Biochemist: The target is a site-specific adenine DNA methyltransferase from Bradyrhizobium, possibly just one domain of it, and the binder is a nanobody.

Target sequence: MTNTDLIEQSFAIAWSVLERTGELGEPNWSANFLLDEIIERFRCGERRRLVLSNYAIDAYRRQPIKLVS

Starting design: QVKLEESGGGLVQAGRSLRLSCAASEHTSDIIVMGWFRQAPGKERESVAVILVANDATSYADSVKGRFTISRDNAKKTLYLQMNSLKPEDTAVYYCAARSLAYPDEYSWGQGTQVTVSS

Folding the sequences together gives this model.
């Protein structure tokens, strides 16, 4: 599995969870936020797919306003 | 950097349809998400739709749900936006955007294509 595959899969998992719960806000803001969180944690050394996705989900849920940038 | 070229914009009457295309080239194997944005004069750029490369999952702004469809052709590296039931409020410059791990800190953007919807 490449690093791209890991980030892509982690992003897709986080997206799917938030979509199923009806939590996704503006589409491109949401995509960018989740990717930024996953890439940041990946750069800090995390390589476990579900840890990356859960980190992104938890960070997303802490945002009071999900705006288009 | 990823190169993005939009096409398909133009002048169209309300109630009609347009299909926008965006051809991606260079470093396309690292693209993870693609999307469409739009900007009307004097307004901030707003998100229209997004598609995830991994599984083709999509999401839409509330203002376009049920009228616009985002899709892509991986073999051609082309992103599409099918715009049905167009309204004057859809008038804007439409931008294709992509997020690539080759350039992970920023979007790649096309130059934009004008869509004008007349009454």
């Amino acid at each position: 599995m490449t690093n791209t595959d890991l980030i892509e899969q982690s992003f897709a998992i986080a997206w799917s969870v938030l979509e199923r719960t009806g939590e996704l806000g503006e589409p491109n803001w949401s995509a960018n936020f989740l990717l930024d969180e996953i890439i940041e944690r990946f750069r800090c050394g995390e390589r476990r797919r579900l840890v990356l996705s859960n980190y992104a989900i938890d960070a997303y849920r802490r945002q009071p306003i999900k705006l288009v940038s | 950097q990823v190169k993005l070229e939009e096409s398909g914009g133009g002048l169209v009457q309300a109630g009609r349809s347009l299909r926008l295309s965006c051809a991606a080239s260079e470093h396309t194997s690292d693209i993870i998400v693609m999307g469409w944005f739009r900007q009307a004069p004097g307004k901030e750029r707003e998100s229209v739709a997004v598609i995830l490369v991994a599984n083709d999952a999509t999401s839409y702004a509330d203002s376009v749900k049920g009228r616009f469809t985002i899709s892509r052709d991986n073999a051609k590296k082309t992103l599409y936006l099918q715009m049905n039931s167009l309204k004057p409020e859809d008038t804007a410059v439409y931008y294709c955007a992509a997020r690539s791990l080759a350039y992970p800190d920023e979007y790649s953007w096309g130059q934009g294509t004008q869509v004008t919807v007349s009454s």

How does the nanobody sit?

Structural biologist: It lies across a mostly helical surface. Every structure and outcome here is computed, not measured. Numbering runs sequentially along each chain, without an antibody scheme.

The binder's CDR1 meets target Glu8 and Leu35, while CDR2 covers target Glu8, Phe11, Trp15 and Pro27. Framework residues Phe37, Ser47 and Ala49 gather around target Asn28. In CDR3, Leu101 rests against target Thr4, Ile7 and Ile39, and Arg99 and Asp105 form salt bridges with target Asp36 and Arg43, respectively.

Biochemist: Mutations are always in the binder, and each trial is compared with the incumbent, the best design so far. What does valine 50 to serine do?

Structural biologist: It ranks lower. Val50, in CDR2, nestles against target Trp15, Pro27 and Asn28, whereas the serine variant cannot be placed reliably. A small polar side chain probably covers those tryptophan and proline rings poorly.

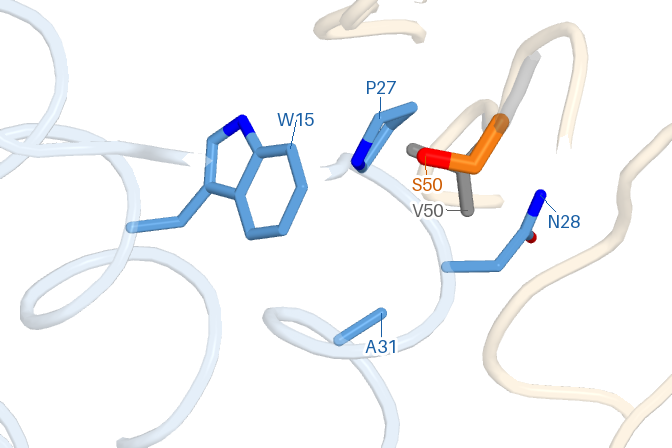
Valine 50 to serine near target Trp15, Pro27 and Asn28, with the old side chain gray, the new one orange and target residues blue. Each close-up shows one of several predicted models, with close polar atoms joined by dashes; only those that persist from model to model count as bonds in the text.

Biochemist: And proline 104 to tyrosine, in CDR3?

Structural biologist: That ranks worse. Pro104 only grazes target Ile39 and Arg43, and with tyrosine the binding mode is uncertain. Such light contact explains little, though proline may help shape the loop.

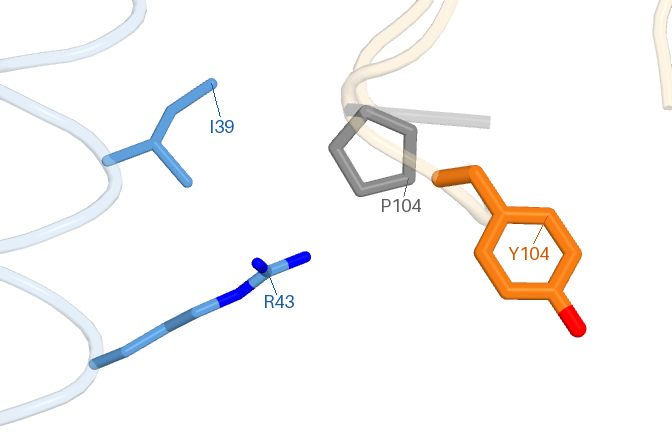
Proline 104 to tyrosine beside target Ile39 and Arg43.

Biochemist: What about serine 59 to glutamine with tyrosine 107 to tryptophan?

Structural biologist: The pair ranks far higher and becomes the incumbent. In CDR2, Gln59 keeps serine's contact with target Trp15 and Pro27, and its longer side chain reaches the loop backbone at target Leu24 and Gly25 to make hydrogen bonds. In CDR3, Trp107 keeps tyrosine's hydrogen bond to target Asn28 and adds one to Asn32. Either mutation or both could account for the gain.

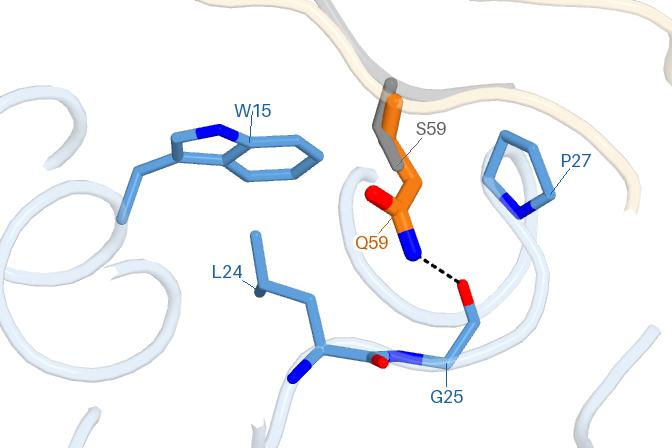
Serine 59 to glutamine among target Trp15, Leu24, Gly25 and Pro27.

Biochemist: How does alanine 57 to glycine fare?

Structural biologist: It ranks higher and is carried forward. Both residues merely skim target Trp15 and Glu19, so the effect looks indirect. Binder Val33 now meets target Phe11, Asn55 hydrogen-bonds to the backbone of target Ala12, and Gln59 leans against target Leu24. Meanwhile, Leu101 loses target Ile39, and Trp107 no longer lies snugly against target Asn32. Glycine's flexibility may let CDR2 settle differently.

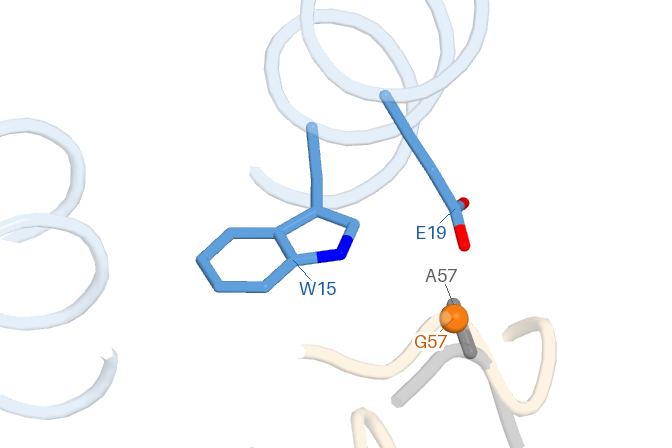
Alanine 57 to glycine near target Trp15 and Glu19.

Biochemist: Suppose we combine valine 53 to threonine, leucine 101 to phenylalanine and tyrosine 103 to asparagine.

Structural biologist: That design is expected to be a stronger binder, and it takes over as the incumbent. Val53 hardly reaches target Glu8, but threonine, similar in shape, offers it a hydroxyl for hydrogen bonding. The broad ring of Phe101 keeps leucine's contacts with target Thr4 and Ile7 and extends to Asn3 and Phe42. Neither residue at 103 touches the target consistently. Elsewhere, binder Ile32 gains target Ile7 and Phe11, and Asn55 settles against target Ala12. No single mutation can be given the credit.

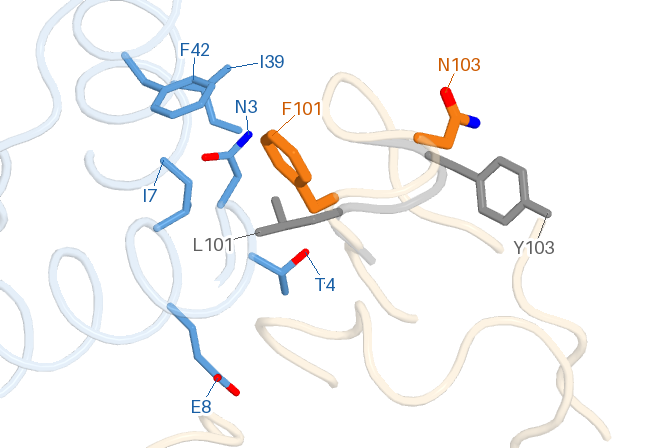
Leucine 101 to phenylalanine and tyrosine 103 to asparagine, with target Asn3, Thr4, Ile7 and Phe42.

Biochemist: What happens with valine 33 to histidine and alanine 54 to arginine?

Structural biologist: They rank far lower. In the incumbent, Val33 of CDR1 touches target Phe11, and Ala54 of CDR2 sits against target Glu8. Arginine might seem a natural partner for glutamate, but no dependable complex emerges. Either larger side chain could be crowding the helix.

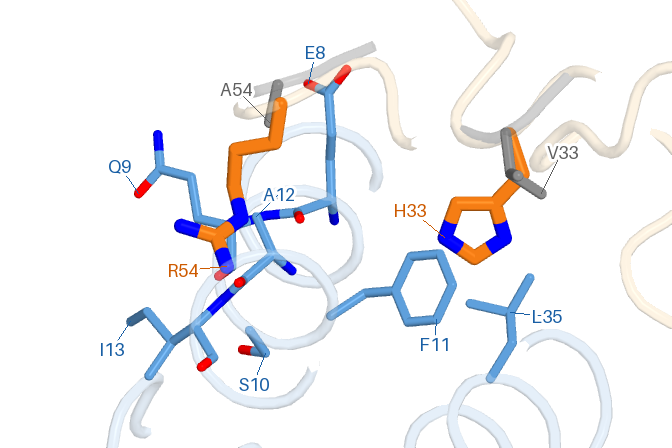
Valine 33 to histidine and alanine 54 to arginine, overlaid on the earlier design's pose near target Glu8, Phe11 and Leu35.

Biochemist: And reverting two positions, glutamine 59 to serine and phenylalanine 101 to leucine?

Structural biologist: The result is expected to be a much weaker binder. Ser59 still touches target Trp15 and Pro27 but lets go of Leu24 and Gly25, and Leu101 gives up target Asn3 and Phe42. Binder Asp30 also loses a hydrogen bond to target Thr4, and Ile32 loses target Ile7, although Trp107 regains close contact with target Asn32. This suggests that the reach of Gln59, Phe101 or both matters.

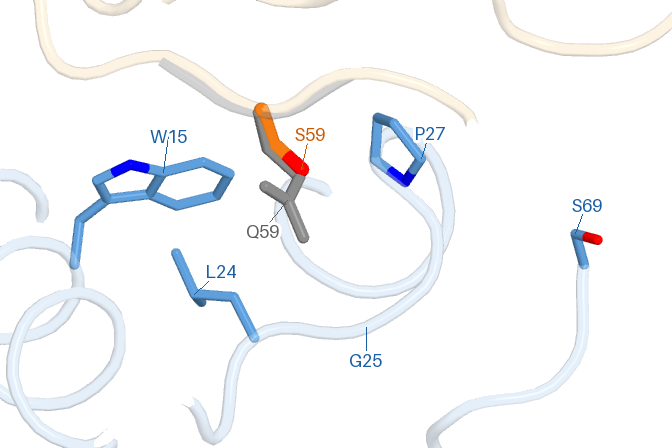
Glutamine 59 to serine beside target Trp15, Leu24, Gly25 and Pro27.

Biochemist: Take glutamine 59 to glutamate, arginine 99 to leucine and aspartate 105 to glutamine.

Structural biologist: Together they rank far worse, with no trustworthy pose. Glutamate lacks glutamine's ability to donate hydrogen bonds to the target backbone. Leucine can replace neither Arg99's salt bridge to target Asp36 nor its hydrogen bond to Asn32, and Gln105 has no charge to pair with target Arg43. Any of these could contribute.

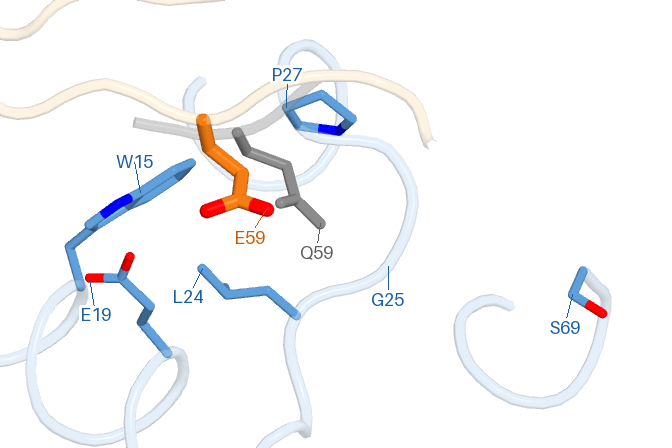
Glutamine 59 to glutamate near target Trp15, Glu19, Leu24 and Gly25.

Biochemist: What of aspartate 30 to isoleucine, threonine 58 to isoleucine and aspartate 105 to phenylalanine?

Structural biologist: This set is predicted to be very harmful, and its placement is unresolved. The hydrophobic replacements cannot supply Asp30's hydrogen bond to target Thr4 or Asp105's salt bridge to target Arg43. Thr58 only brushes target Trp15, Glu19 and Leu24. The lost polar pairings are plausible causes, but are not tested separately.

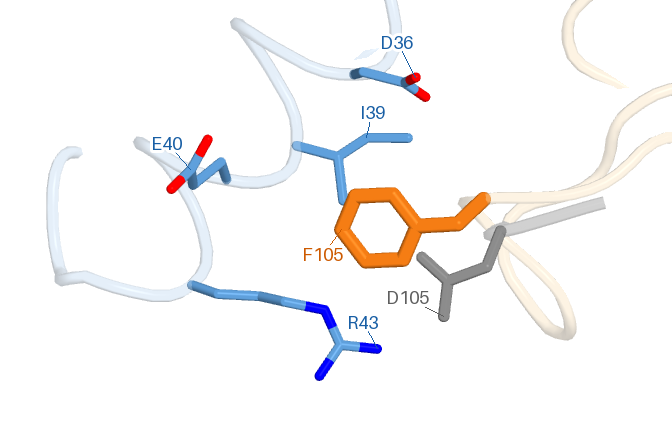
Aspartate 105 to phenylalanine near target Asp36, Ile39, Glu40 and Arg43.

Biochemist: How about isoleucine 31 to leucine with threonine 58 to asparagine?

Structural biologist: They rank about the same, so the incumbent stays. Either residue at 31 only skims target Glu8. Asn58 gains a hydrogen bond from its backbone to target Trp15, but binder Thr53 loses its bond to target Glu8, and Ile32 loses target Ile7. The gain and losses may cancel.

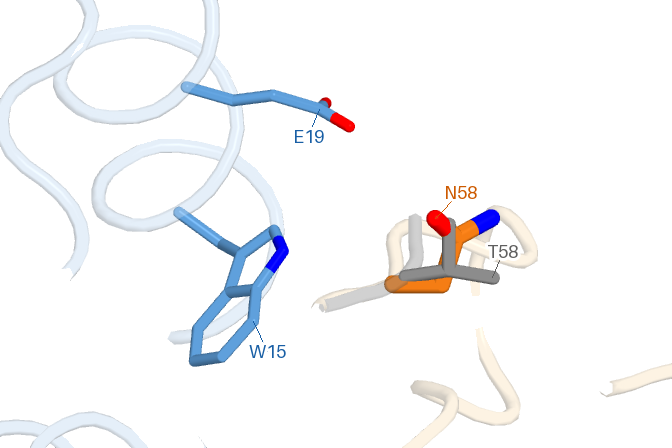
Threonine 58 to asparagine beside target Trp15 and Glu19.

Biochemist: And leucine 52 to methionine with proline 104 to glutamine?

Structural biologist: That ranks far lower. Met52 touches target Phe11, Ala12 and Trp15 just as leucine does, while Gln104 loses proline's faint contacts. Binder Val33 and Asn55 loosen against target Phe11 and Ala12, respectively, though Phe101 gains target Ile39 and Trp107 closes against target Asn32. These shifts hardly explain so large a drop. Both replacements are more flexible, which may carry a cost.

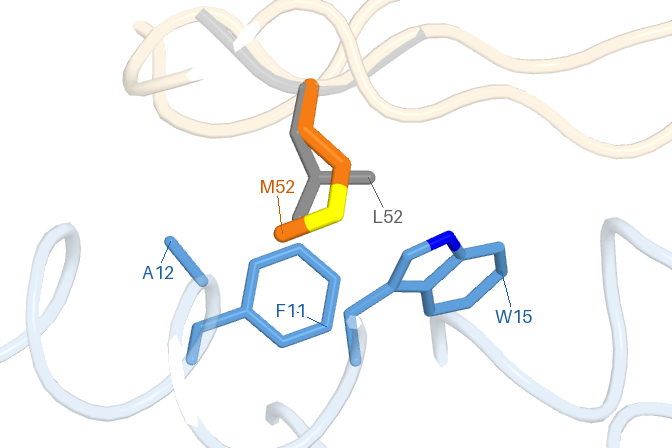
Leucine 52 to methionine against target Phe11, Ala12 and Trp15.

Biochemist: What does valine 33 to tyrosine do alone?

Structural biologist: It is predicted to be very harmful. Tyr33 keeps target Phe11, adds Ala31 and Leu35, and hydrogen-bonds to Asn28 and Asn32. Yet binder Asp30, Ile32 and Phe101 lose their respective contacts with target Thr4, Ile7 and Asn3. The bulky ring may push the binder away from the start of that helix, so a locally richer interface need not be better overall.

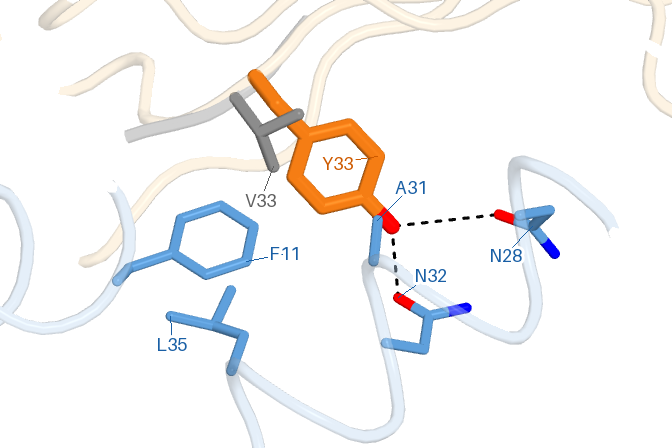
Valine 33 to tyrosine among target Phe11, Asn28, Ala31, Asn32 and Leu35.

Biochemist: And glutamine 59 to arginine?

Structural biologist: It is predicted to be harmless but no improvement, and glutamine stays. Arginine keeps the contacts with target Trp15, Leu24 and Pro27 and the backbone hydrogen bonds to Leu24 and Gly25, although binder Asn55 loses its bond to target Ala12. Another long, flexible donor apparently does the same job.

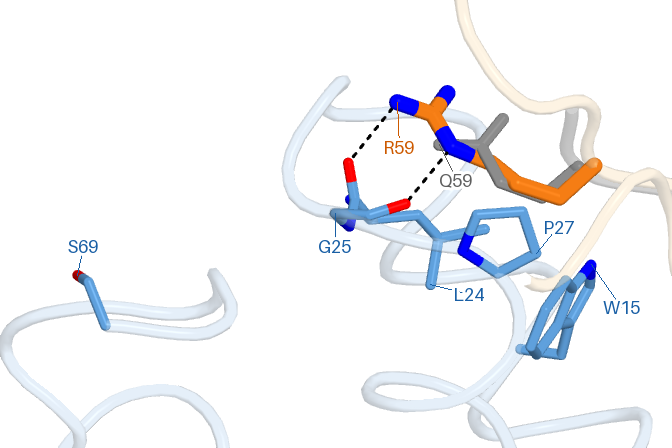
Glutamine 59 to arginine with target Trp15, Leu24, Gly25 and Pro27.

Biochemist: What about valine 33 to methionine with threonine 58 to leucine?

Structural biologist: The pair ranks far worse and has no well-defined position on the target. Methionine replaces the compact valine beside target Phe11, while leucine replaces a threonine with little contact. Crowding at 33 would fit the histidine and tyrosine trials, but Leu58 may share the blame.

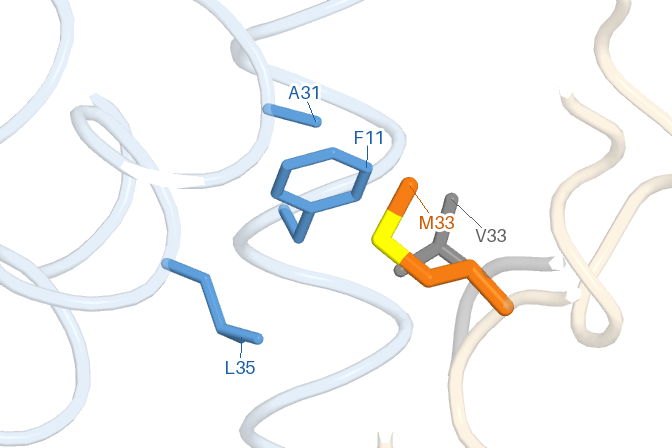
Valine 33 to methionine near target Phe11, Ala31 and Leu35.

Biochemist: How does glutamine 59 to isoleucine compare?

Structural biologist: It ranks lower. Isoleucine still lies against target Trp15, Leu24 and Pro27, but its side chain cannot hydrogen-bond to the loop. Asn55 again loses its bond to target Ala12. Since arginine tolerates that loss, the missing bonds to target Leu24 and Gly25 are the likelier cause.

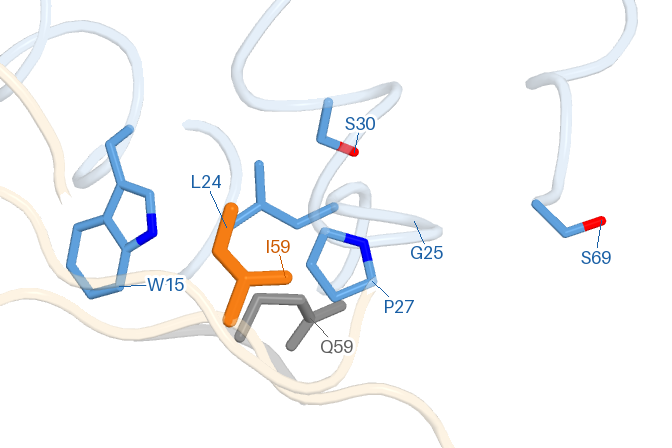
Glutamine 59 to isoleucine near target Trp15, Leu24, Gly25 and Pro27.

Biochemist: And glutamine 59 to tyrosine?

Structural biologist: That is expected to be a far weaker binder, with no convincing arrangement on the target. Tyrosine can donate a hydrogen bond, but its rigid ring probably cannot fit beside target Trp15 and Pro27 while aiming the hydroxyl at the loop backbone.

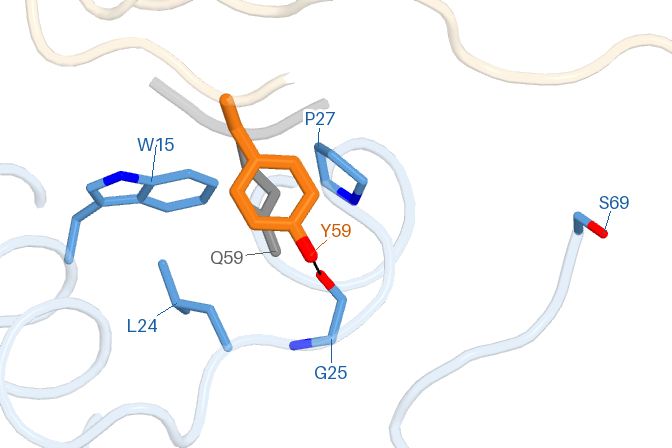
Glutamine 59 to tyrosine beside target Trp15, Leu24, Gly25 and Pro27.

Biochemist: What comes of leucine 52 to threonine, arginine 99 to glycine and aspartate 105 to asparagine?

Structural biologist: They rank far lower, and the pose is in doubt. Threonine offers less hydrophobic surface to target Phe11, Ala12 and Trp15, and the other mutations remove the charges that pair with target Asp36 and Arg43. Their separate costs are unknown.

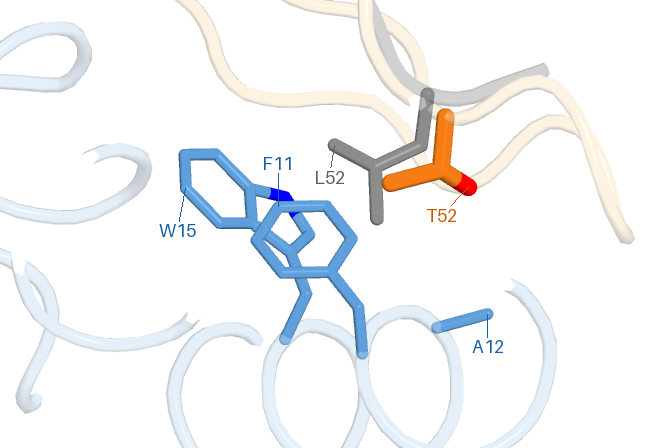
Leucine 52 to threonine near target Phe11, Ala12 and Trp15.

Biochemist: Which design is best overall?

Structural biologist: The one carrying Thr53, Gly57, Gln59, Phe101, Asn103 and Trp107. It ranks far higher than the start, and its interface is predicted with confidence.

Final design: QVKLEESGGGLVQAGRSLRLSCAASEHTSDIIVMGWFRQAPGKERESVAVILTANDGTQYADSVKGRFTISRDNAKKTLYLQMNSLKPEDTAVYYCAARSFANPDEWSWGQGTQVTVSS

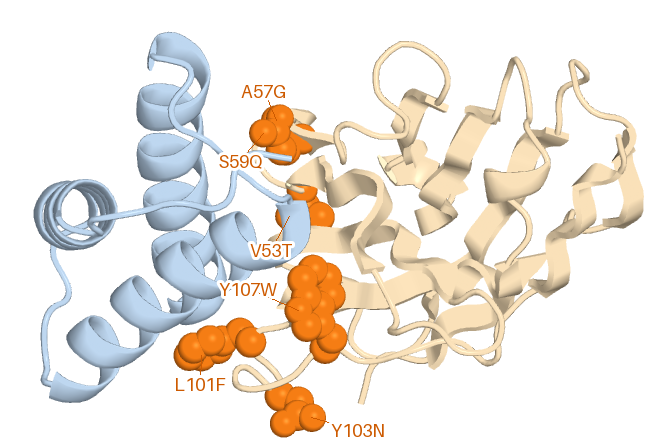
The whole final complex, with the target pale blue, the binder pale orange and side chains that differ from the start as orange spheres.

Biochemist: So what does this target want from a binder?

Structural biologist: The predictions favor hydrophobic cover for target Ile7, Phe11, Trp15 and Pro27, supplied by binder Ile32, Val33, Val50 and Leu52. They favor a long, flexible hydrogen-bond donor at 59, glutamine or arginine, to reach the backbone of target Leu24 and Gly25, and glycine over alanine at 57.

Phe101 near target Phe42, Thr53 at target Glu8, and Trp107 at target Asn28 and Asn32 belong to favored combinations, though none is tested alone. Framework Phe37 and Ser47 also hold target Asn28. Arg99 and Asp105 look worth keeping for target Asp36 and Arg43, with the caveat that they only ever change alongside other residues.

The predictions argue against bulk at 33, serine at 50, isoleucine or tyrosine at 59, and replacing Pro104, however little it touches the target.